Substitutions in a minibinder against Halomonas FlhE

The binder covers a face of the Halomonas flagellar protein FlhE made mostly of beta strands, where arginines lie alongside nonpolar side chains. It is a 72-residue minibinder that meets this face with two helices and nearby loops. All structures and binding outcomes described here come from computation, not measurement.

Target sequence: MYGRRRCRAWPLLLWLVSGMAQAAGSWVERAPSLHVGLVDREAISAPLESHGQSAAGRVIGDVRWRFQLPPGSTVAARLCHPGGCVPLSGQRGMTRALEGLAADVPLRFRFALKAGQAPLSVEGLQVIVNYR

Starting binder sequence: QEEDYFSDAEEEEIFDFVEEMHQELENEEDPELRRLYEEFMRALPRAGENPEEFRRAYEELKRAARRKRRQQ

Structure prediction before any mutation:
């Protein structure tokens, strides 16, 4: 009778971590304050752009945004890229509506006065672009 | 439907902190502070999935920023 010894090759379950996993990241930018004075035209911010190479080849997961209005004011706001715009509600938020766009795409705020509003300044324009 | 894992207060704090760090890193070279900032920025998109990694990166960066200010 043959005694069969099973060598337990410890399976080195090399977790073949695919070393191809792309690291998530984010970039932050701000734009100068913006005067919204024309009833029939949007005011358009300076571009909000990534700096450096970290966003290259990545895609947007979500965008967090903030701006500040004078007390008691409201404004029609959009966040725009070369392919289009998404509406923004309130003075701060997060949107996934840009998911999948190139993470290094430049963004701009656009603001319009609502009917009957006096001109106003928008301050504290910021985005945080989260990418993967 | 846009779900968010930060409270309004947390998000305001993060925006304010990122503004402070952006200004500080523009004004002088500090490789250690920049490294910690970049670790924080990598952890931020995953804060919902891995809140402990995010909190650790955030607290470490805050401590480093406070140390630097004391040295100035």
């Amino acid at each position: 009778m043959y005694g069969r010894r099973r060598c337990r090759a410890w399976p080195l379950l090399l977790w073949l971590v695919s070393g191809m996993a792309q690291a998530a990241g984010s970039w932050v930018e701000r734009a100068p304050s913006l005067h919204v004075g024309l009833v029939d035209r949007e005011a358009i911010s300076a571009p909000l752009e990534s700096h450096g190479q970290s966003a290259a080849g990545r895609v947007i997961g979500d965008v967090r945004w903030r701006f500040q209005l004078p007390p008691g004011s409201t404004v029609a706001a959009r966040l725009c890229h070369p392919g289009g715009c998404v509406p923004l509600s309130g003075q701060r938020g997060m949107t996934r509506a840009l998911e999948g766009l190139a993470a290094d795409v430049p963004l701009r705020f656009r603001f319009a006065l609502k009917a009957g509003q006096a001109p106003l300044s928008v301050e504290g324009l910021q985005v945080i672009v989260n990418y993967r | 439907q846009e779900e968010d894992y930060f409270s309004d207060a947390e998000e305001e704090e993060i925006f304010d902190f990122v503004e402070e760090m952006h200004q500080e890193l523009e004004n002088e070279e500090d490789p250690e502070l920049r490294r910690l900032y970049e670790e924080f920025m990598r952890a931020l998109p995953r804060a919902g999935e891995n809140p402990e990694e995010f909190r650790r990166a955030y607290e470490e960066l805050k401590r480093a920023a406070r140390r630097k200010r004391r040295q100035q």

The starting design is the first lead. Each mutant is built on the current lead and compared with it.

The first mutant combines E to N at position 11 with F to W at position 15, and is predicted to be a poorer binder. In the binder's first helix, E11 forms a salt bridge with target R64, which neutral N11 reduces to a hydrogen bond. W15 keeps the contacts of F15 with target R64, W65, R66, Q126 and I128, and adds V127. Either the lost charge or the larger ring could be responsible, and neither is kept.

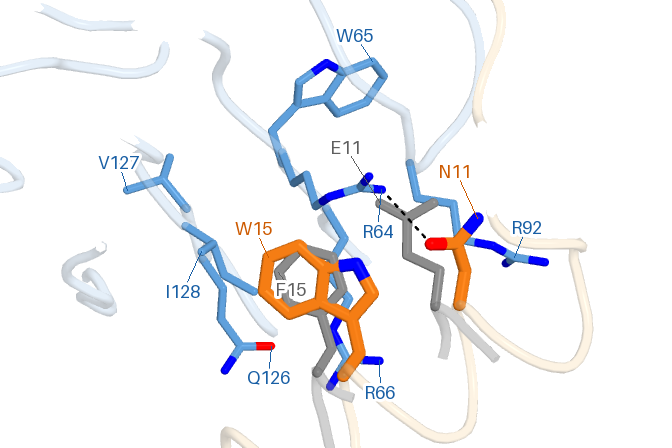
E to N at position 11 and F to W at position 15 near target R64, W65, R66 and I128, with old side chains gray, new ones orange and target residues blue. In every panel, a dashed line is a polar contact in that particular model; a bond that most other predictions lack is treated as absent in the text.

With F to Y at position 6 and D to V at position 16, the complex is likely much looser. In the lead, F6 of the binder's opening loop rests against target R64, and helical D16 pairs with target R66. Valine cannot form that salt bridge, but the mutant cannot be placed reliably on the target, so its contacts are unknown. The lead is unchanged.

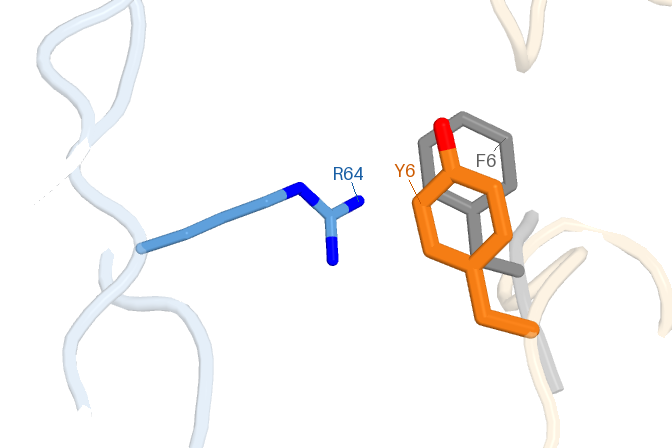
F to Y at position 6, with target R64.

Substituting I to L at position 14 may render the binder more potent. I14, in the first helix, only grazes target I128, whereas L14 settles against it. Leucine branches farther from the backbone, which probably suits this nonpolar spot. Binder E11 also gains a salt bridge with target R92. This mutant becomes the current lead.

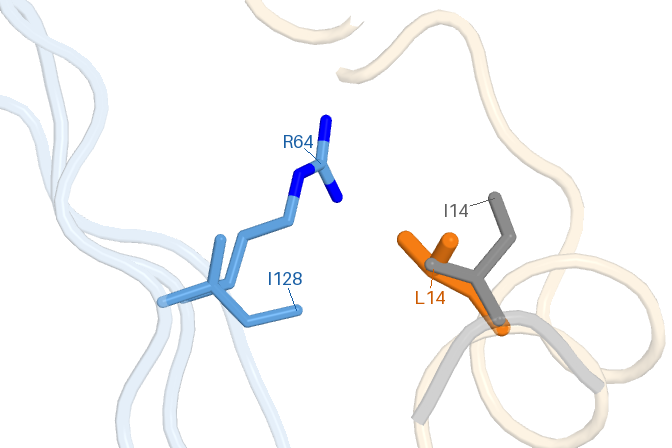
I to L at position 14, with target R64 and I128.

Changing F to Y at position 15 makes a poorer binder in the prediction. Y15 keeps the ring's contacts and adds hydrogen bonds with target W65, G93 and Q126. However, binder E3 loses its hydrogen bond to target R96, and binder E11 no longer lies against target R92. Accommodating the hydroxyl may cost more than the new bonds return, and F15 stays.

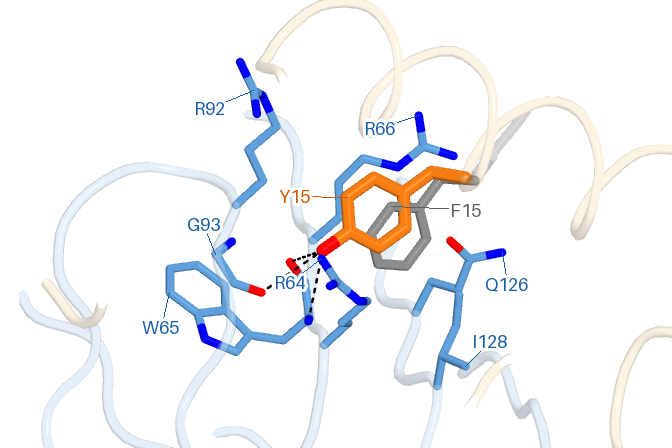
F to Y at position 15, with target R64, W65, R66, G93 and Q126.

The complex bearing E to H at position 3 is likely no different in strength. This binder loop residue hydrogen bonds to target R96 through its backbone, and histidine does the same, which may explain the tolerance. The lead keeps E3.

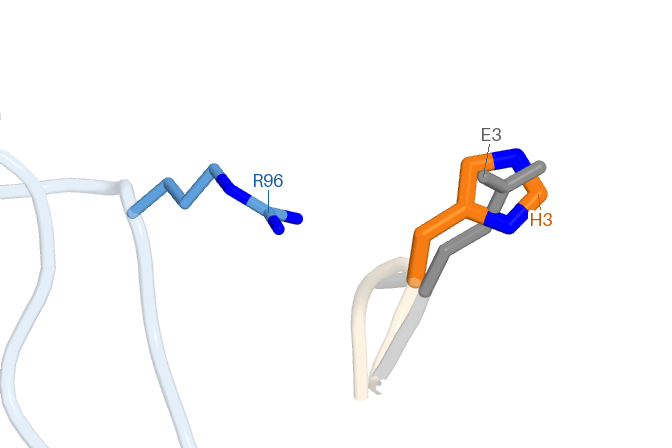
E to H at position 3, with target R96.

Substituting H to W at position 22 may render the binder far less potent. H22, in the first helix, only brushes target V28 and R30. W22 lies against R30, but the binder adopts a different pose, suggesting that the bulky ring does not fit the original arrangement. It is discarded.

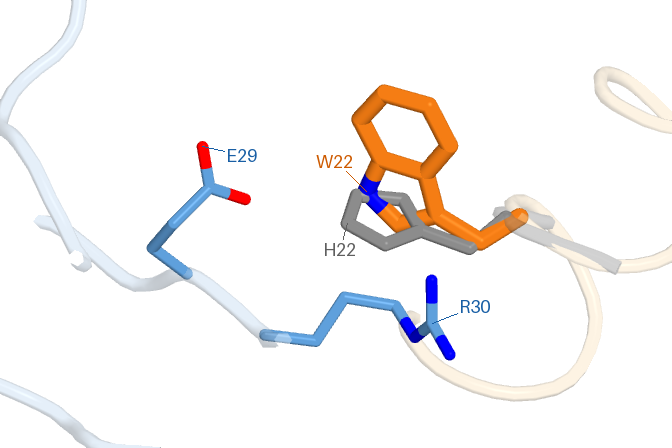
H to W at position 22, with target E29 and R30 and the lead superimposed on the mutant's pose.

Together, F to V at position 15 and P to G at position 45 are predicted to make a much poorer binder. The pose shifts, and V15 leaves target R64, W65, R66 and R92 for V28 and R30, while still touching Q126 and I128. In the loop after the second helix, P45 lies against target A24, G25 and N130, which G45 hardly reaches. Both substitutions remove nonpolar surface, so either could contribute. Neither is kept.

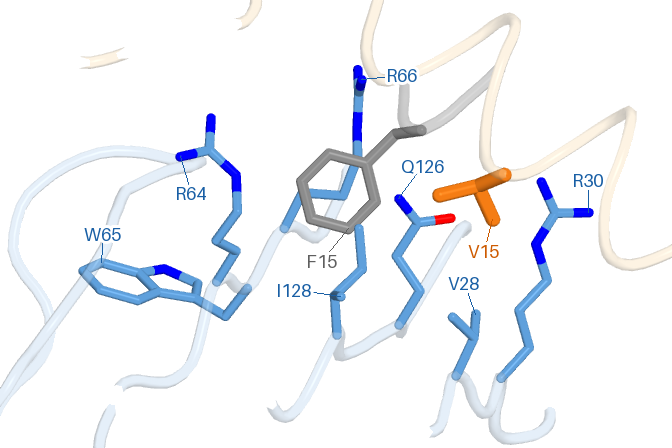
F to V at position 15, with target V28, R30, R64, R66 and I128.

With E to S at position 2 and F to D at position 6, the complex is likely much looser. Binder E2 touches target T95 and R96, and F6 covers target R64, but neither replacement holds a lasting contact. Binder E3 and D4 lose theirs too, so the opening loop appears to let go. Even an acid does not engage R64 from position 6 here. The lead stands.

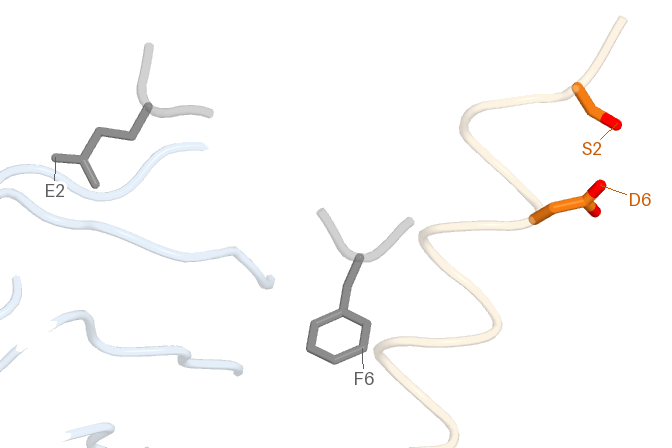
E to S at position 2 and F to D at position 6, with the lead superimposed on the mutant's pose.

Substituting E to D at position 11 may leave the binder equally potent. The shorter acid keeps the salt bridge to target R64 but loses target R92. Among other changes, binder E2 gains a salt bridge with target R96 and binder E26 loses one with target R30. Gains and losses may balance, and E11 stays.

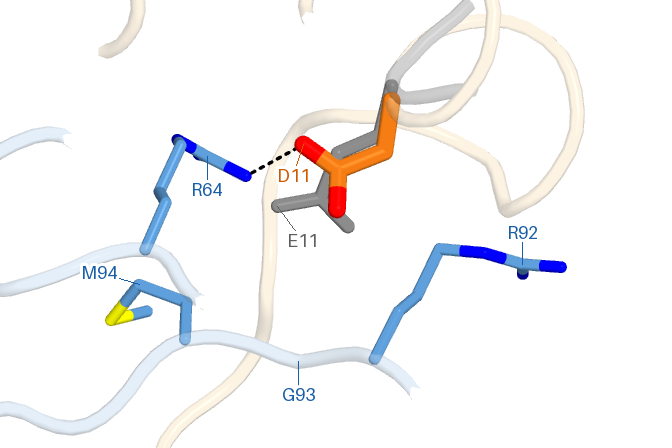
E to D at position 11, with target R64, R92, G93 and M94.

Combining L to F at position 14 with F to M at position 15 makes a much poorer predicted binder. F14 scarcely meets target I128, and M15 loses the ring's contacts with target R64 and R92. The binder's opening loop also loses contacts. This suggests that greasiness is insufficient without the right shape, although the two effects cannot be separated. The pair is dropped.

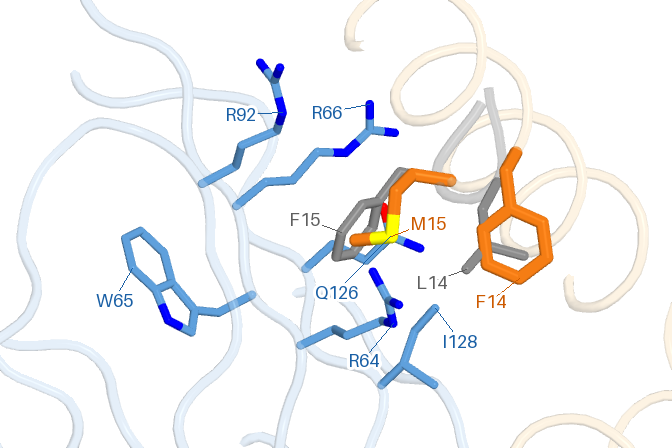
L to F at position 14 and F to M at position 15, with target R64, R66, R92 and I128.

The complex bearing F to L at position 6 and E to D at position 19 is likely about as tight as the lead's. L6 still covers target R64, and D19, in the first helix, still forms a salt bridge with target R30. Each keeps the basic chemistry of the residue it replaces, which plausibly explains the result. Neither is carried forward from this mutant.

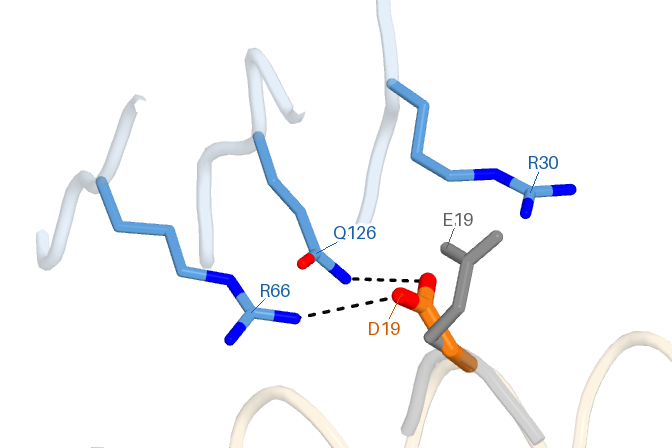
E to D at position 19, with target R30, R66 and Q126.

Pairing E to V at position 3 with F to Y at position 15 may render the binder less potent. V3 loses the backbone hydrogen bond to target R96 and only skims target M94. Y15 again bonds to the target backbone at W65 and G93, while binder E11 again loses its close fit against target R92. Tyrosine alone was already unfavorable, so valine's share is unclear. The lead is retained.

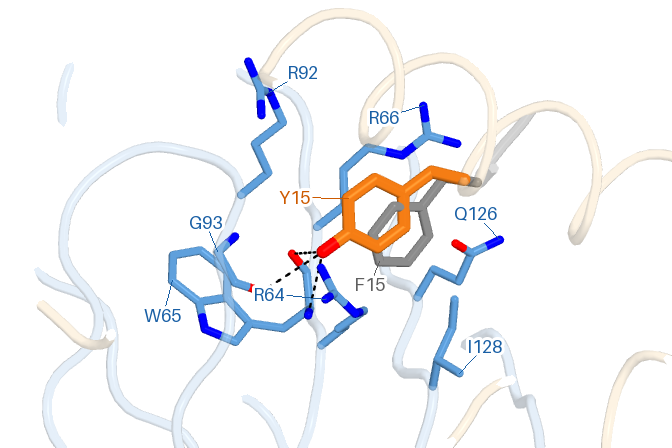
F to Y at position 15, with target R64, W65, R66, R92 and G93.

Changing D to W at position 4 is predicted to make a much poorer binder. D4, in the opening loop, forms a salt bridge with target R64 and nestles against target M94, whereas W4 finds no stable partner. Binder E3, E11 and F15 lose contacts as well. The small acid probably anchors the loop and steadies the neighboring helix, and it stays.

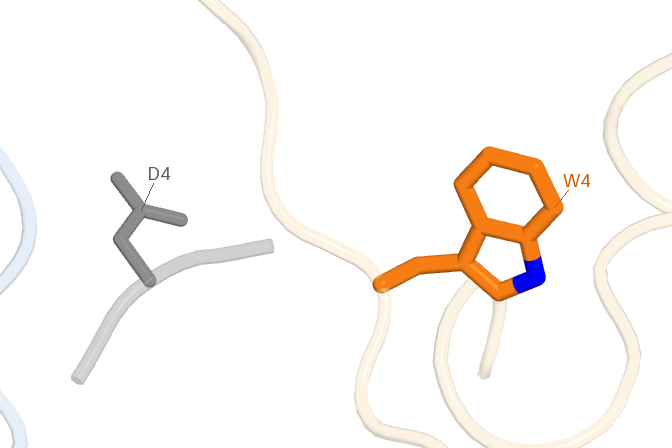
D to W at position 4, with the lead superimposed on the mutant's pose.

With L to T at position 14, the complex is likely much looser. Short, polar threonine loses the contact with target I128, and binder E11 and F15 both lose target R92. Binder L44 reaches I128 but apparently cannot compensate. Leucine's nonpolar reach seems to help seat the helix, and L14 remains.

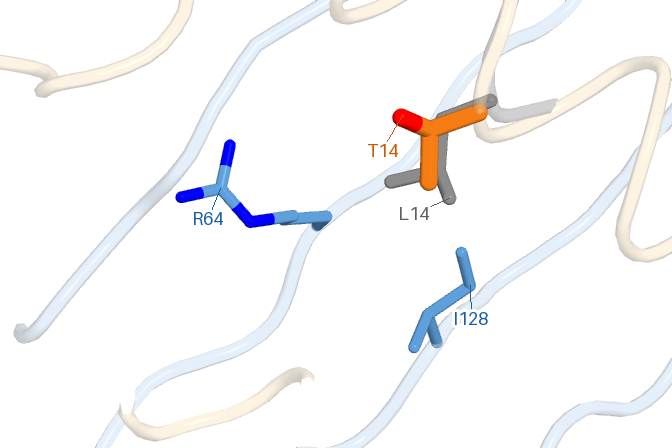
L to T at position 14, with target R64 and I128.

Combining F to L at position 6 with E to R at position 12 may render the binder more potent. L6 preserves the contact with target R64. In the first helix, R12 gives up the salt bridges of E12 with target R66 and R92, and brings a positive charge near R92. These contacts do not explain the gain. L6 appeared earlier in a neutral pair, but neither substitution is tested alone, so the credit stays with both. This mutant becomes the current lead.

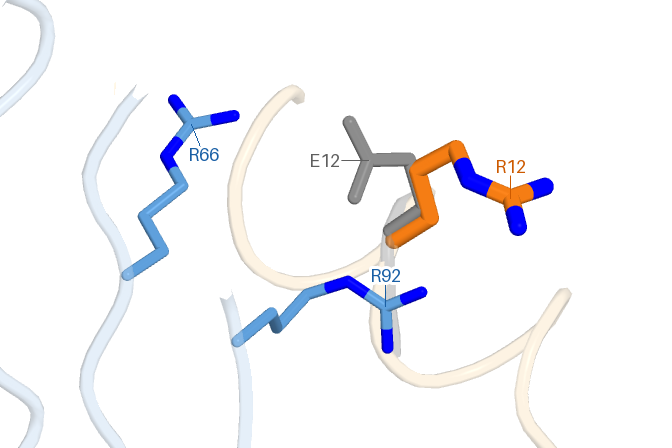
E to R at position 12, with target R66 and R92.

Changing M to L at position 41 makes a better binder in the prediction. This residue in the second helix keeps its backbone hydrogen bonds with target S26 but loses methionine's packing against target S26, W27 and V28. Binder R12 now lies against target R92. The contacts offer no clear reason for the gain, though the less flexible leucine might steady the binder. L41 joins the current lead.

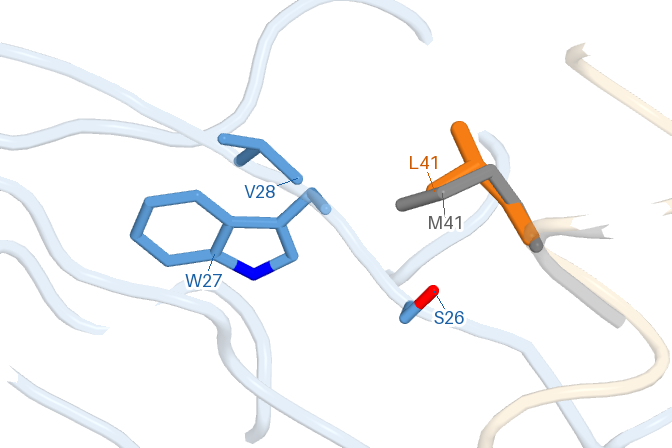
M to L at position 41, with target S26, W27 and V28.

When E to D at position 11 is made in this lead, the complex is likely looser. D11 keeps the salt bridges to target R64 and R92 but loses glutamate's packing against them and G93. Binder F15 also loses its contact with target R92 and its backbone bond to target R66. The same substitution was neutral earlier, so the value of the longer side chain appears to depend on its surroundings. E11 stays.

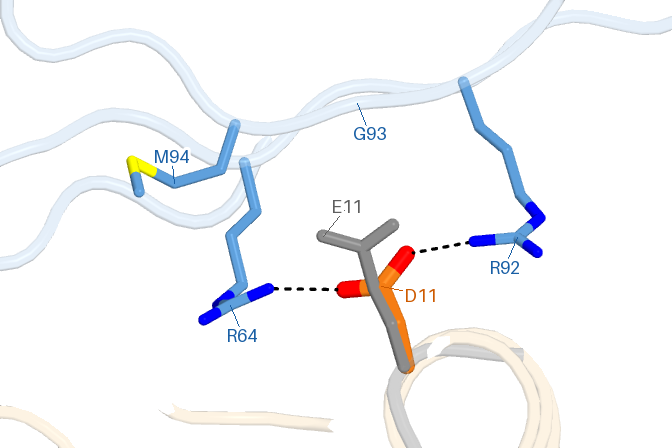
E to D at position 11, with target R64, R92, G93 and M94.

Substituting P to A at position 45 may leave the binder equally potent. Alanine in this binder loop still touches target A24 and G25 but loses N130, suggesting that the proline ring is dispensable. The lead keeps P45.

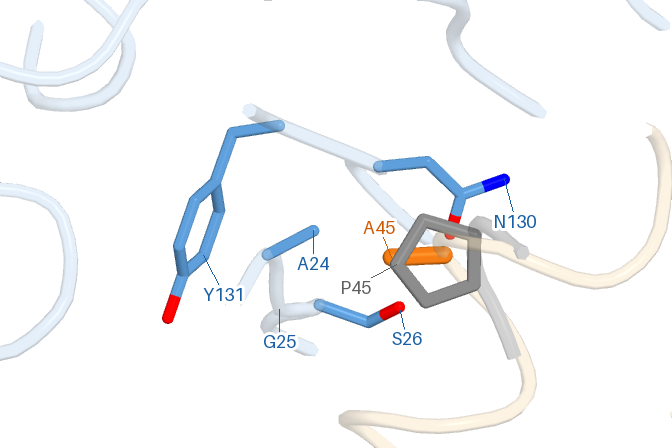
P to A at position 45, with target A24, G25, S26 and N130.

The best design carries F to L at position 6, E to R at position 12, I to L at position 14 and M to L at position 41. It is predicted to bind far better than the starting design, with a confidently modelled interface.

Final binder sequence: QEEDYLSDAEERELFDFVEEMHQELENEEDPELRRLYEEFLRALPRAGENPEEFRRAYEELKRAARRKRRQQ

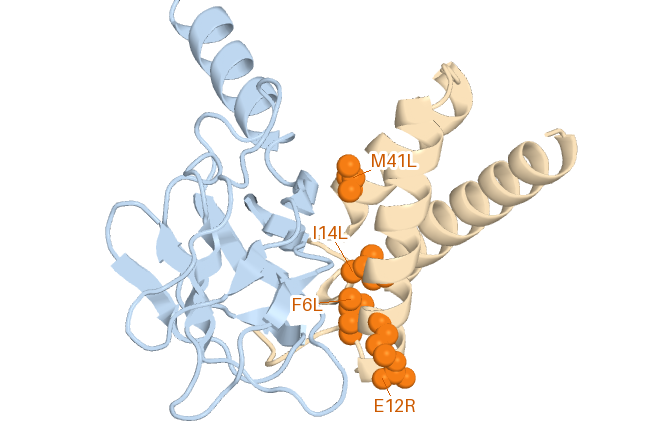
The final complex, with the target pale blue, the binder pale orange and side chains that differ from the start as orange spheres.

On this target, the predictions favor a nonpolar center on the binder's first helix, with leucine at position 14 against target I128 and phenylalanine at position 15 among target R64, W65, R66, R92 and Q126. Around it they favor acids facing arginines: D4 toward target R64, and E11 toward R64 and R92. Binder D16 and E19 pair with target R66 and R30 as well, though neither is tested alone. Charge matching is not an absolute rule, since arginine at position 12 is favored together with leucine at position 6.

Position 6 appears to suit a nonpolar side chain over target R64, and leucine is preferred to methionine at position 41, where the backbone bonds to target S26. Position 3 tolerates histidine, and position 45 alanine. The predictions argue against tryptophan at positions 4 and 22, threonine at position 14, and tyrosine at position 15 despite its extra hydrogen bonds. Every mutant that replaces F15 is predicted to bind more weakly.